# Reading a nanobody interface on ElaA, swap by swap

A phenylalanine on a helix gives this site its character: its aromatic ring sits among nonpolar neighbours, with arginines close by. The target is ElaA protein from Halolactibacillus, and the binder is a nanobody. Everything said here about structures and outcomes comes from computer models, not from laboratory measurement.

Target sequence: MFQVKRFNELTTDKLYQLLKLRVDVFVVEQNCPYPEIDGLDQDCLHLFTEEAGVITSYCRLIPPGVLYNEPSIGRILVHQNYREKALGRAIVSEAIRVTKEAFNRGDIKIHAQVYLDDFYTSFGFKPVSDEYLEDGILHVDRVLSEDVKKQ

Starting binder sequence: DVQLVESGGGLVQAGGSLRLSCAASGFTFIILDDYWGRQAPGKGREWVSGIRRKNGRTAYASSVKGRFTISRDNAKNTLYLQMNNLKPEDTALYYCVKLVLPLDRKNELEPPFHYWGQGTQVTVSS

The two are predicted to dock like this:
């Protein structure tokens, strides 16, 4: 079951848990030291799934005008003990839906690690930049636009 | 038996050139990208350059653009860094780094990780 929380709606225990999980994945598991907690979290919505008090998948939803003119999705992860449960596609699909609804926009921009090209393409994100080096991993900017279908 | 062996470091005068090599063997991972990193005395680690295995596209730190060239020889499984017009600021321990994924990953969001070599010293004298 998906939960969406503003920063000030997170308990201190839940905030600690999500930040620890992000560091465990993006810094420790990736063997990639960088300042992962970057000062944007206070402005974001936090989308996650939970089992028995443990966050099983997570991302943050960044409002328009904070990182880009467009709203954005970042810090997409699945808890290392729950990766056999197809949660990754589910959290990204829900993130897209909630982001469009919450910020009343039809577009989303991300800075994506290039190894996930096929994954993000499958949701309709298209590359809009050259590839560049950021925090020891090659990245590309991608944009998801309005559906091509009419209402 | 994974091995990353850097070579080609040494002492060189400012304005000179060196070519670093990194031979890789024993990898049982999917190699996504290759990188060169460096660490100058008393400083943190800095990413120098990267090359993507899938399409060969390259990226460089602004401090080395136009002077350094990253390349690969896939037949020899060897990564290179050609360093031209070397400056004293380029003095550092240079690391070969590979971004890898396990072959048996369980989902698409399993994170990749960096596999580091031991480094080769480059010293640029004024």
């Amino acid at each position: 079951m998906f939960q969406v929380k503003r920063f000030n709606e997170l308990t201190t225990d839940k905030l600690y848990q999500l930040l620890k999980l992000r560091v465990d994945v993006f810094v420790v598991e990736q063997n990639c030291p960088y300042p992962e907690i970057d000062g944007l979290d206070q402005d974001c919505l936090h989308l996650f799934t939970e089992e028995a008090g443990v966050i099983t998948s997570y991302c943050r939803l960044i409002p328009p005008g904070v990182l880009y003119n467009e709203p954005s999705i970042g810090r997409i992860l699945v808890h290392q003990n729950y990766r056999e449960k197809a949660l990754g596609r589910a959290i990204v699909s829900e993130a897209i839906r909630v982001t469009k609804e919450a910020f009343n926009r039809g577009d989303i921009k991300i800075h994506a690690q290039v190894y996930l090209d096929d994954f993000y393409t499958s949701f309709g994100f298209k590359p809009v930049s050259d590839e560049y080096l950021e925090d020891g991993i090659l990245h590309v900017d991608r944009v998801l636009s309005e559906d091509v279908k009419k209402q | 038996d994974v091995q990353l062996v850097e070579s080609g470091g040494g002492l060189v005068q400012a304005g000179g050139s060196l070519r670093l090599s990194c031979a890789a063997s024993g990898f049982t991972f999917i190699i996504l990208d290759d990188y060169w990193g460096r660490q100058a005395p008393g400083k943190g680690r800095e990413w120098v350059s990267g090359i993507r295995r899938k399409n060969g596209r390259t990226a460089y730190a602004s401090s080395v653009k136009g002077r350094f060239t990253i390349s690969r020889d896939n037949a020899k499984n060897t990564l290179y860094l050609q360093m031209n017009n070397l400056k004293p600021e380029d003095t550092a321990l240079y690391y070969c780094v590979k971004l890898v994924l396990p072959l048996d990953r369980k989902n698409e969001l399993e994170p990749p990780f960096h596999y580091w070599g031991q480094g080769t010293q480059v010293t640029v004298s004024s």

Residues are numbered sequentially along each chain, not by an antibody scheme. The phenylalanine is target Phe119. In the starting model, binder Leu109 in CDR3 meets it, along with target Ile76, Gly88 and Leu116. Across the site, binder Tyr35 in CDR1 covers a strand patch of target Leu133, Gly136, Ile137 and Leu138. Binder Arg52 in CDR2 pairs with target Asp117 and Glu131.

Each variant below is compared with the template, the best design so far. Try to predict each answer before reading it.

## CDR3 along the helices

What do arginine in place of Lys106 and methionine in place of Pro112 do? In the template, Lys106 forms a salt bridge with target Glu84 and also touches target Arg83, while Pro112 rests against target Tyr115.

Result: Predicted binding is reduced, and the template stays. Arg106 loses the salt bridge and lies near the like charge of target Arg83, although its side chain bonds to the backbone of target Gln80. Met112 reaches target Gln30, Gln113, Tyr115 and Ile137. Losing the charge pairing with Glu84 may contribute, but the swaps are not separated.

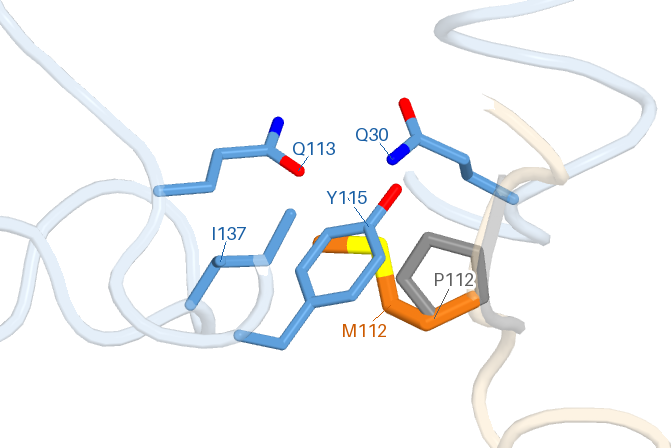
Methionine in place of Pro112 (new side chain orange, old one gray), near target Gln30, Gln113, Tyr115 and Ile137 in blue. Here and below, any dashes link polar atoms that lie close in one sampled model; the discussion ignores those that don't recur across predictions.

What follows from tyrosine in place of Leu99 and methionine in place of Phe113? Leu99 touches target Ile137, and Phe113 touches target Gln30.

Result: Predicted binding is essentially unchanged, so neither swap is kept. Tyr99 holds its Ile137 contact and adds hydrogen bonds to target Gln30 and Gln113; Met113 still meets Gln30. The contacts do not explain why the added bonds bring no gain.

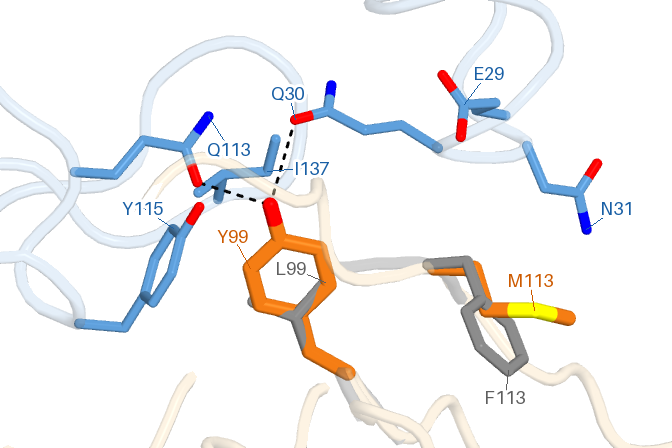
Tyrosine in place of Leu99 and methionine in place of Phe113, near target Gln30, Gln113 and Ile137.

## CDR1 and CDR2 over the strands

How does the interface respond to asparagine in place of Asp33 and arginine in place of Asn55? Asp33 lies against target Leu138; Asn55 only grazes target Glu131.

Result: Predicted affinity neither rises nor falls appreciably, and the template stands. Asn33 keeps the Leu138 contact, and Arg55 finds no lasting partner. Elsewhere, binder Lys54 loses its salt bridge with target Asp118. Asparagine is close to aspartate in size, which may be why position 33 tolerates it.

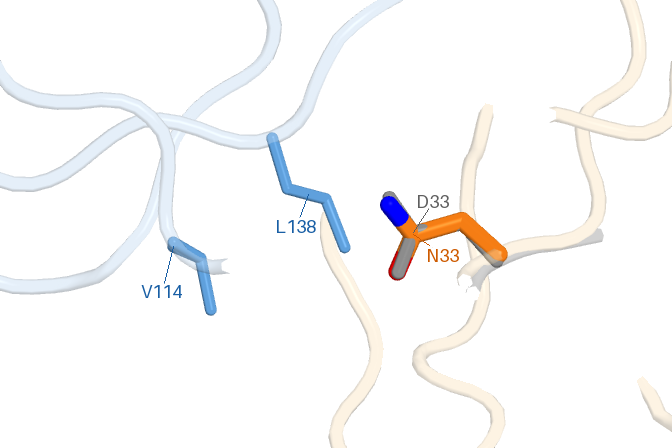
Asparagine in place of Asp33, near target Val114 and Leu138.

Does it matter if threonine takes the place of Ile51 and lysine the place of Arg57? Ile51 has only marginal contact with target Leu138, while Arg57 rests on target Glu131.

Result: Predicted binding is about the same; the template does not change. Thr51 remains marginal, and Lys57 still rests on Glu131. Lysine preserves the positive charge beside an acidic residue, a likely reason the swap is tolerated.

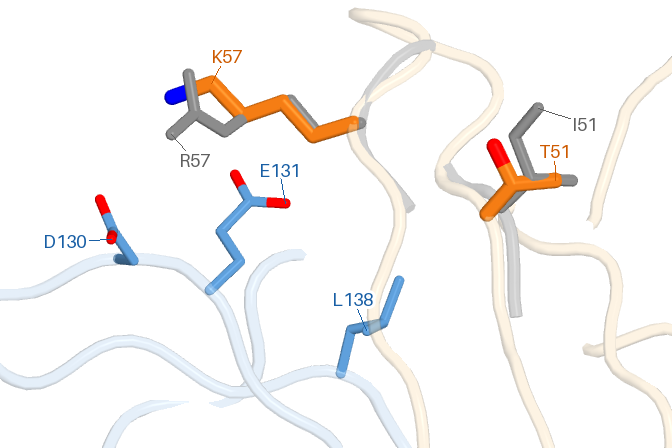
Lysine in place of Arg57 and threonine in place of Ile51, near target Asp130, Glu131 and Leu138.

## The Phe119 pocket and the Tyr35 patch

What happens with threonine in place of Leu101 and glutamine in place of Glu108? Leu101 lightly touches target Tyr115. Glu108 forms a salt bridge with target Arg89 and lies against target Phe119.

Result: Predicted affinity falls, and the template is retained. Thr101 has no lasting contact; Gln108 keeps Phe119 but gives up the salt bridge. Threonine's smaller, more polar side chain may suit Tyr115 less well, though the pair cannot show which swap matters.

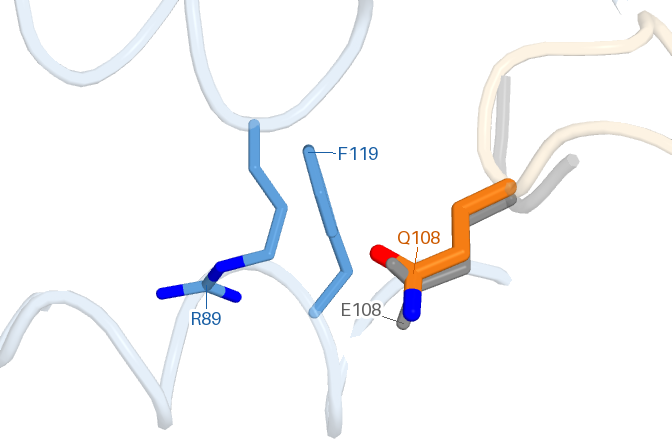
Glutamine in place of Glu108, near target Arg89 and Phe119.

What do lysine in place of Tyr35 and glutamate in place of Lys106 do? Tyr35 covers target Leu133, Gly136, Ile137 and Leu138, and its side chain bonds to the backbone of Leu138. Lys106 touches target Arg83 and pairs with target Glu84.

Result: Predicted binding is sharply reduced, and the template stays. Lys35 keeps only Gly136, bonding to its backbone, and Glu106 now faces the like charge of Glu84. A charged chain in place of an aromatic ring probably suits the nonpolar strand patch poorly, but the share of each swap is unknown.

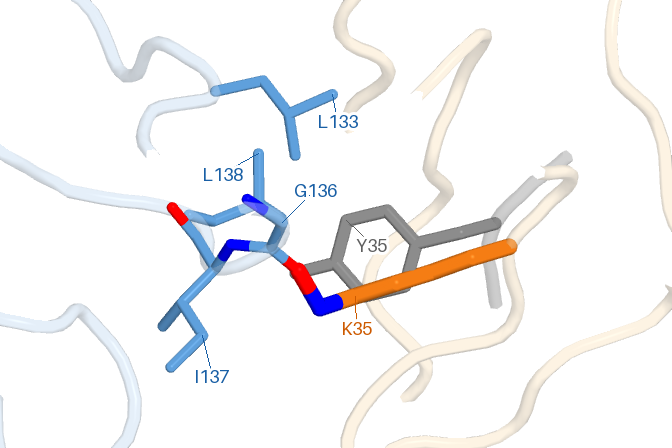
Lysine in place of Tyr35, near target Leu133, Gly136, Ile137 and Leu138.

What if alanine takes the place of Leu109 and isoleucine the place of Pro112? Leu109 fills the space by target Ile76, Gly88, Leu116 and Phe119; Pro112 touches target Tyr115.

Result: Predicted affinity falls steeply, and neither swap is carried forward. The model no longer settles on a reliable placement, so there are no new contacts to interpret. Alanine may be too small to fill the pocket, but Ile112 could also contribute.

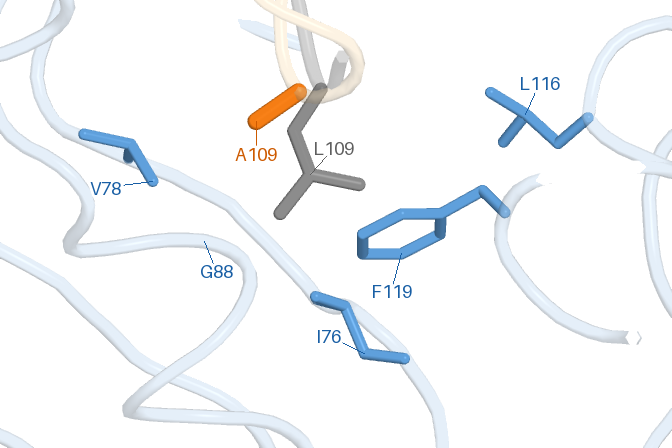
Alanine in place of Leu109, near target Ile76, Val78, Gly88, Leu116 and Phe119.

What do glutamate in place of Asp33 and aspartate in place of Asn107 do? Asp33 rests on target Leu138. Asn107 touches target Arg83, and its side chain bonds to that residue's backbone.

Result: Predicted binding is improved, so Glu33 and Asp107 both join the template. Glu33 keeps Leu138. Asp107 touches target Val78 and Arg83, and its side chain now bonds to the backbone of target Gly88. A negative charge beside Arg83 is a plausible benefit, though the swaps arrive together.

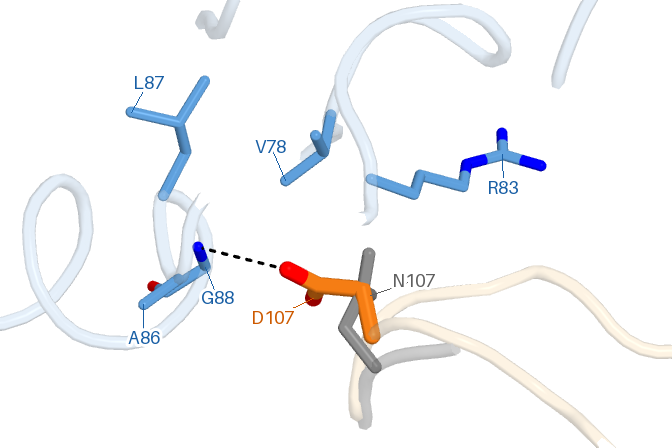
Aspartate in place of Asn107, near target Val78, Arg83, Ala86, Leu87 and Gly88.

With that template, what follows from aspartate in place of Tyr35 and tyrosine in place of Leu109? Tyr35 still covers the strand patch and bonds to the backbone of Leu138; Leu109 meets target Val78, Gly88, Leu116 and Phe119.

Result: Predicted binding is severely reduced; the template holds. Asp35 merely grazes Leu133 and Gly136. Tyr109 meets Ile76, Leu116 and Phe119 and gains a hydrogen bond to target Tyr120, while Asp107 loses its bond to Gly88. A small, charged Asp35 probably cannot replace the ring on the nonpolar patch, but Tyr109 may add to the loss.

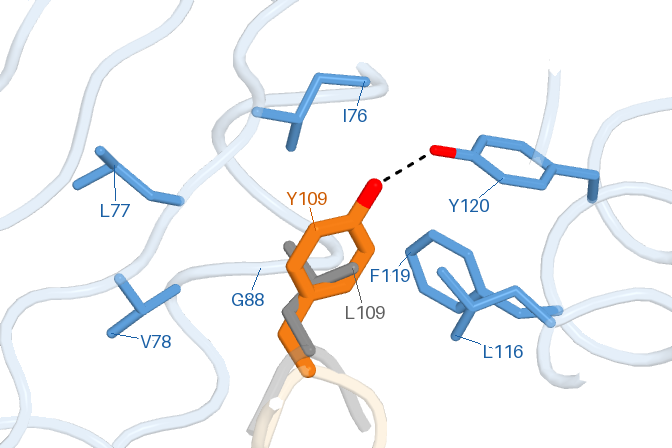
Tyrosine in place of Leu109, near target Ile76, Gly88, Leu116, Phe119 and Tyr120.

## The CDR3 base and the floor of CDR2

How do tyrosine in place of Leu101 and glutamine in place of His114 fare? Leu101 touches target Tyr115. His114 bonds through its own backbone to target Gln30 and Asn31, bonds through its side chain to the backbones of Gln30 and Gly136, and touches target Cys32.

Result: Predicted affinity falls, leaving the template as it was. Tyr101 still meets Tyr115. Gln114 keeps everything except the side-chain bond to Gln30's backbone. Binder Glu110 also comes near the like charge of target Glu29, which may be unfavourable; the contacts do not assign the loss to either swap.

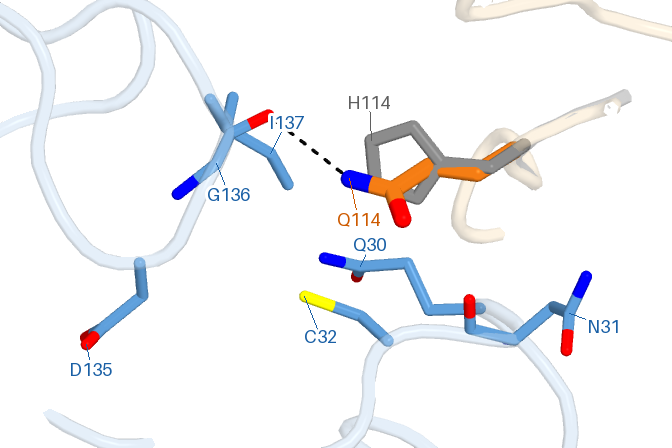
Glutamine in place of His114, near target Gln30, Asn31, Cys32 and Gly136.

What comes of aspartate in place of Tyr35 and tyrosine in place of Gly50? Tyr35 makes its usual strand contacts, and Gly50 barely reaches target Leu133 and Leu138.

Result: Predicted binding drops by a large margin, and the template remains. Asp35 has no lasting contact, while Tyr50 meets Leu138. Binder Arg52 also loses its contacts with target Val114. Tyr50 apparently cannot make up for the missing Tyr35 ring on this nonpolar patch.

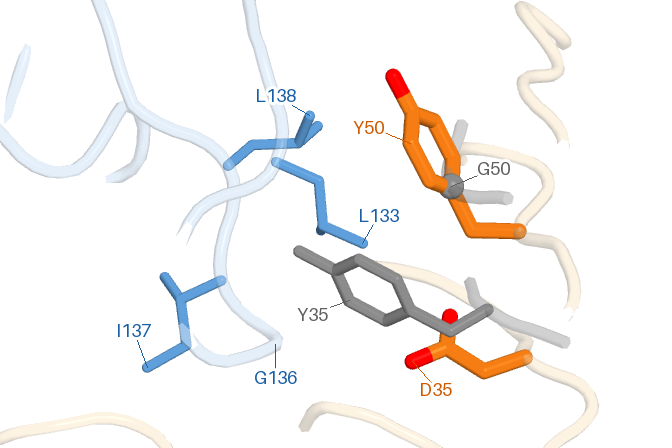
Aspartate in place of Tyr35 and tyrosine in place of Gly50, near target Leu133, Gly136, Ile137 and Leu138.

What if tyrosine replaces Gly50 while glutamine replaces Lys106? Gly50 has the same slight contacts, and Lys106 touches target Arg83 and Glu84.

Result: Predicted binding is reduced, and neither swap is kept. Tyr50 meets Leu133 and Leu138, and Gln106 still touches Arg83 and Glu84. Tyr35, however, loses Ile137 and Leu138, including its bond to Leu138's backbone. The bulk of Tyr50 may crowd Tyr35, though the loss of charge at 106 could matter too.

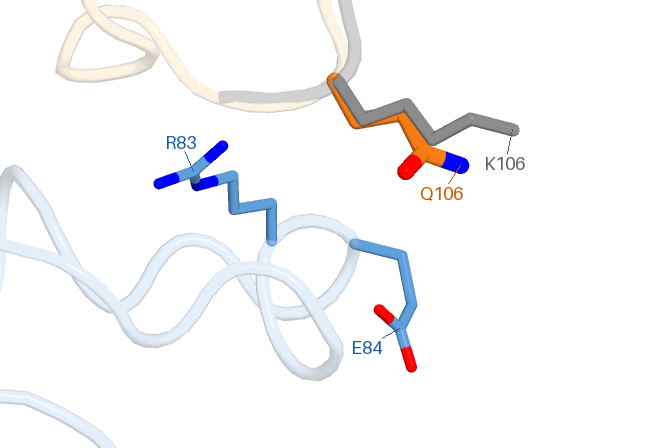
Glutamine in place of Lys106, near target Arg83 and Glu84.

## Both edges of the interface

What do threonine in place of Glu33 and arginine in place of Lys106 do? Glu33 rests on target Leu138; Lys106 touches target Arg83 and Glu84.

Result: Predicted affinity falls, and the template stands. Thr33 keeps Leu138. Arg106 bonds through its side chain to the backbone of target Gln80 and still touches Arg83, but it leaves the oppositely charged Glu84. That lost attraction is a possible cause, not an isolated one. Tyr35 also loses its Leu138 contact.

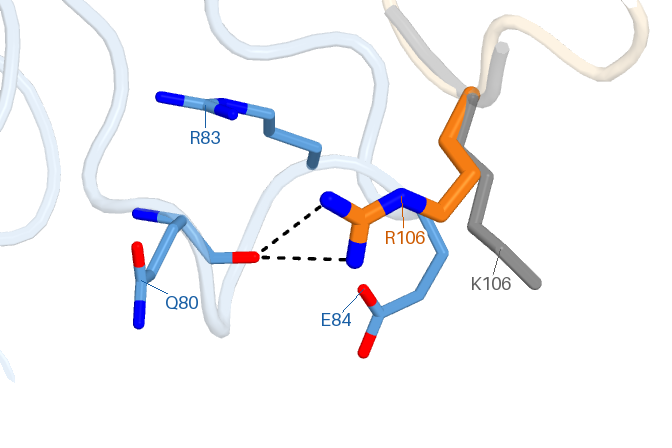
Arginine in place of Lys106, near target Gln80, Arg83 and Glu84.

What happens with glutamate in place of Phe29 and proline in place of Glu108? Phe29, in CDR1, has no lasting target contact. Glu108 pairs with target Arg89 and rests on target Phe119.

Result: Predicted binding is improved, and Glu29 and Pro108 enter the template beside Glu33 and Asp107. Binder Glu29 still touches nothing on the target; Pro108 keeps Phe119 but not the salt bridge. Nearby, Pro112 gains target Gln30 and Phe113 shifts from Gln30 to Asn31. These contacts do not explain the gain.

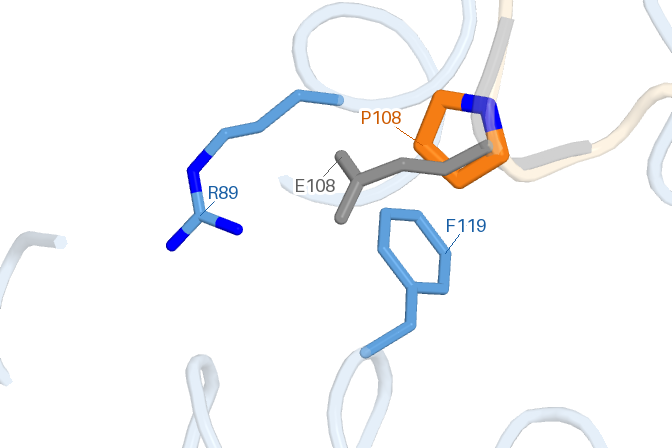
Proline in place of Glu108, near target Arg89 and Phe119.

How does tryptophan in place of Glu33, with methionine in place of Pro112, compare? Glu33 touches target Leu138; Pro112 touches target Gln30 and Tyr115.

Result: Predicted binding is reduced, so the template is unchanged. Trp33 meets Leu133, Ile137 and Leu138, while Met112 keeps only Tyr115. Tyr35 loses Ile137 and Leu138, along with its bond to Leu138's backbone. Bulky Trp33 may be displacing Tyr35 from the patch, but Met112 is not ruled out.

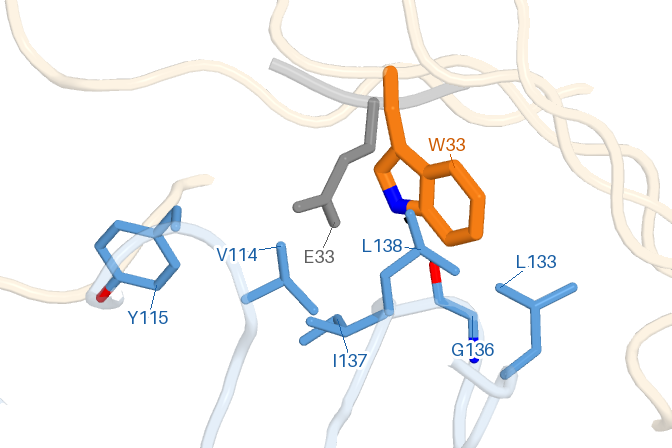
Tryptophan in place of Glu33, near target Leu133, Gly136, Ile137 and Leu138.

What do isoleucine in place of Pro111 and isoleucine in place of Phe113 do? Pro111 rests on target Val25, Glu29 and Gln30; Phe113 rests on target Asn31.

Result: Predicted affinity falls, and neither swap is adopted. Ile111 keeps its contacts and adds target Phe26, whereas Ile113 has only faint contact with Glu29, Gln30 and Asn31. Binder Glu110 gains a salt bridge with target Arg83, yet Leu101 loses Tyr115. The contacts give no clear reason for the net loss.

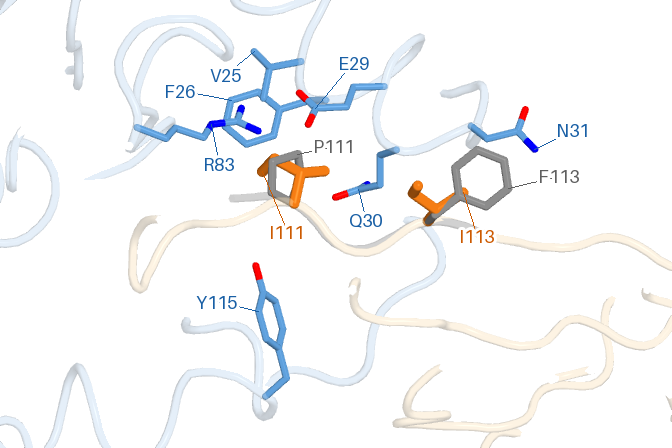
Isoleucine in place of Pro111 and of Phe113, near target Val25, Phe26, Glu29, Gln30 and Asn31.

## What this target wants from a binder

The overall best design carries four swaps from the start: glutamate in place of Phe29, glutamate in place of Asp33, aspartate in place of Asn107 and proline in place of Glu108. Its predicted binding is far better than the starting design's.

Final binder sequence: DVQLVESGGGLVQAGGSLRLSCAASGFTEIILEDYWGRQAPGKGREWVSGIRRKNGRTAYASSVKGRFTISRDNAKNTLYLQMNNLKPEDTALYYCVKLVLPLDRKDPLEPPFHYWGQGTQVTVSS

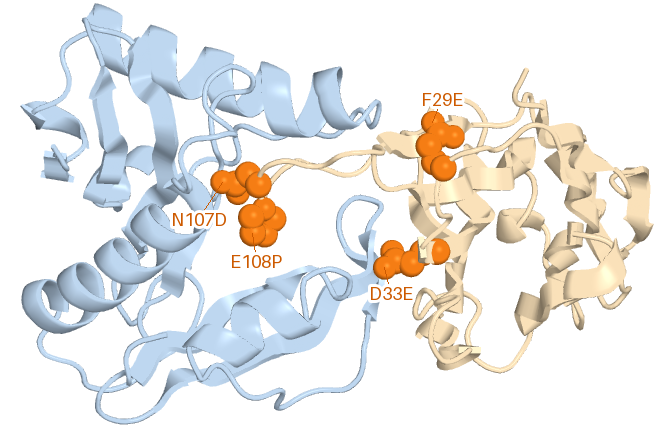
The whole final complex, with the target pale blue, the binder pale orange and the side chains that differ from the start as orange spheres.

The predictions favor an aromatic tyrosine at binder position 35, over target Leu133, Gly136, Ile137 and Leu138. Every variant with lysine or aspartate there does far worse, though always with a second swap. They also favor leucine at 109 beside target Phe119: the variants with alanine and tyrosine both drop sharply, again in pairs.

At 106, they favor lysine near target Glu84 and Arg83; arginine, glutamate and glutamine all appear in weaker variants. At 107, aspartate near Arg83 and Gly88 looks favorable, but its gain is shared with Glu33. Position 33 accepts aspartate, asparagine or glutamate, while threonine and tryptophan appear only in losing pairs. At 50, small glycine seems the safer choice beside Tyr35.

Some lessons stay open. At 108, proline appears in an improved pair and glutamine in a weaker one, so the salt bridge to target Arg89 does not seem essential. Histidine at 114 and proline at 111 and 112 are sensible to keep, but no swap there was tested alone. Position 57 tolerates either positive residue near target Glu131. Above all, the predictions argue against charge on the strand patch, bulk that crowds Tyr35, and a poor fit beside Phe119.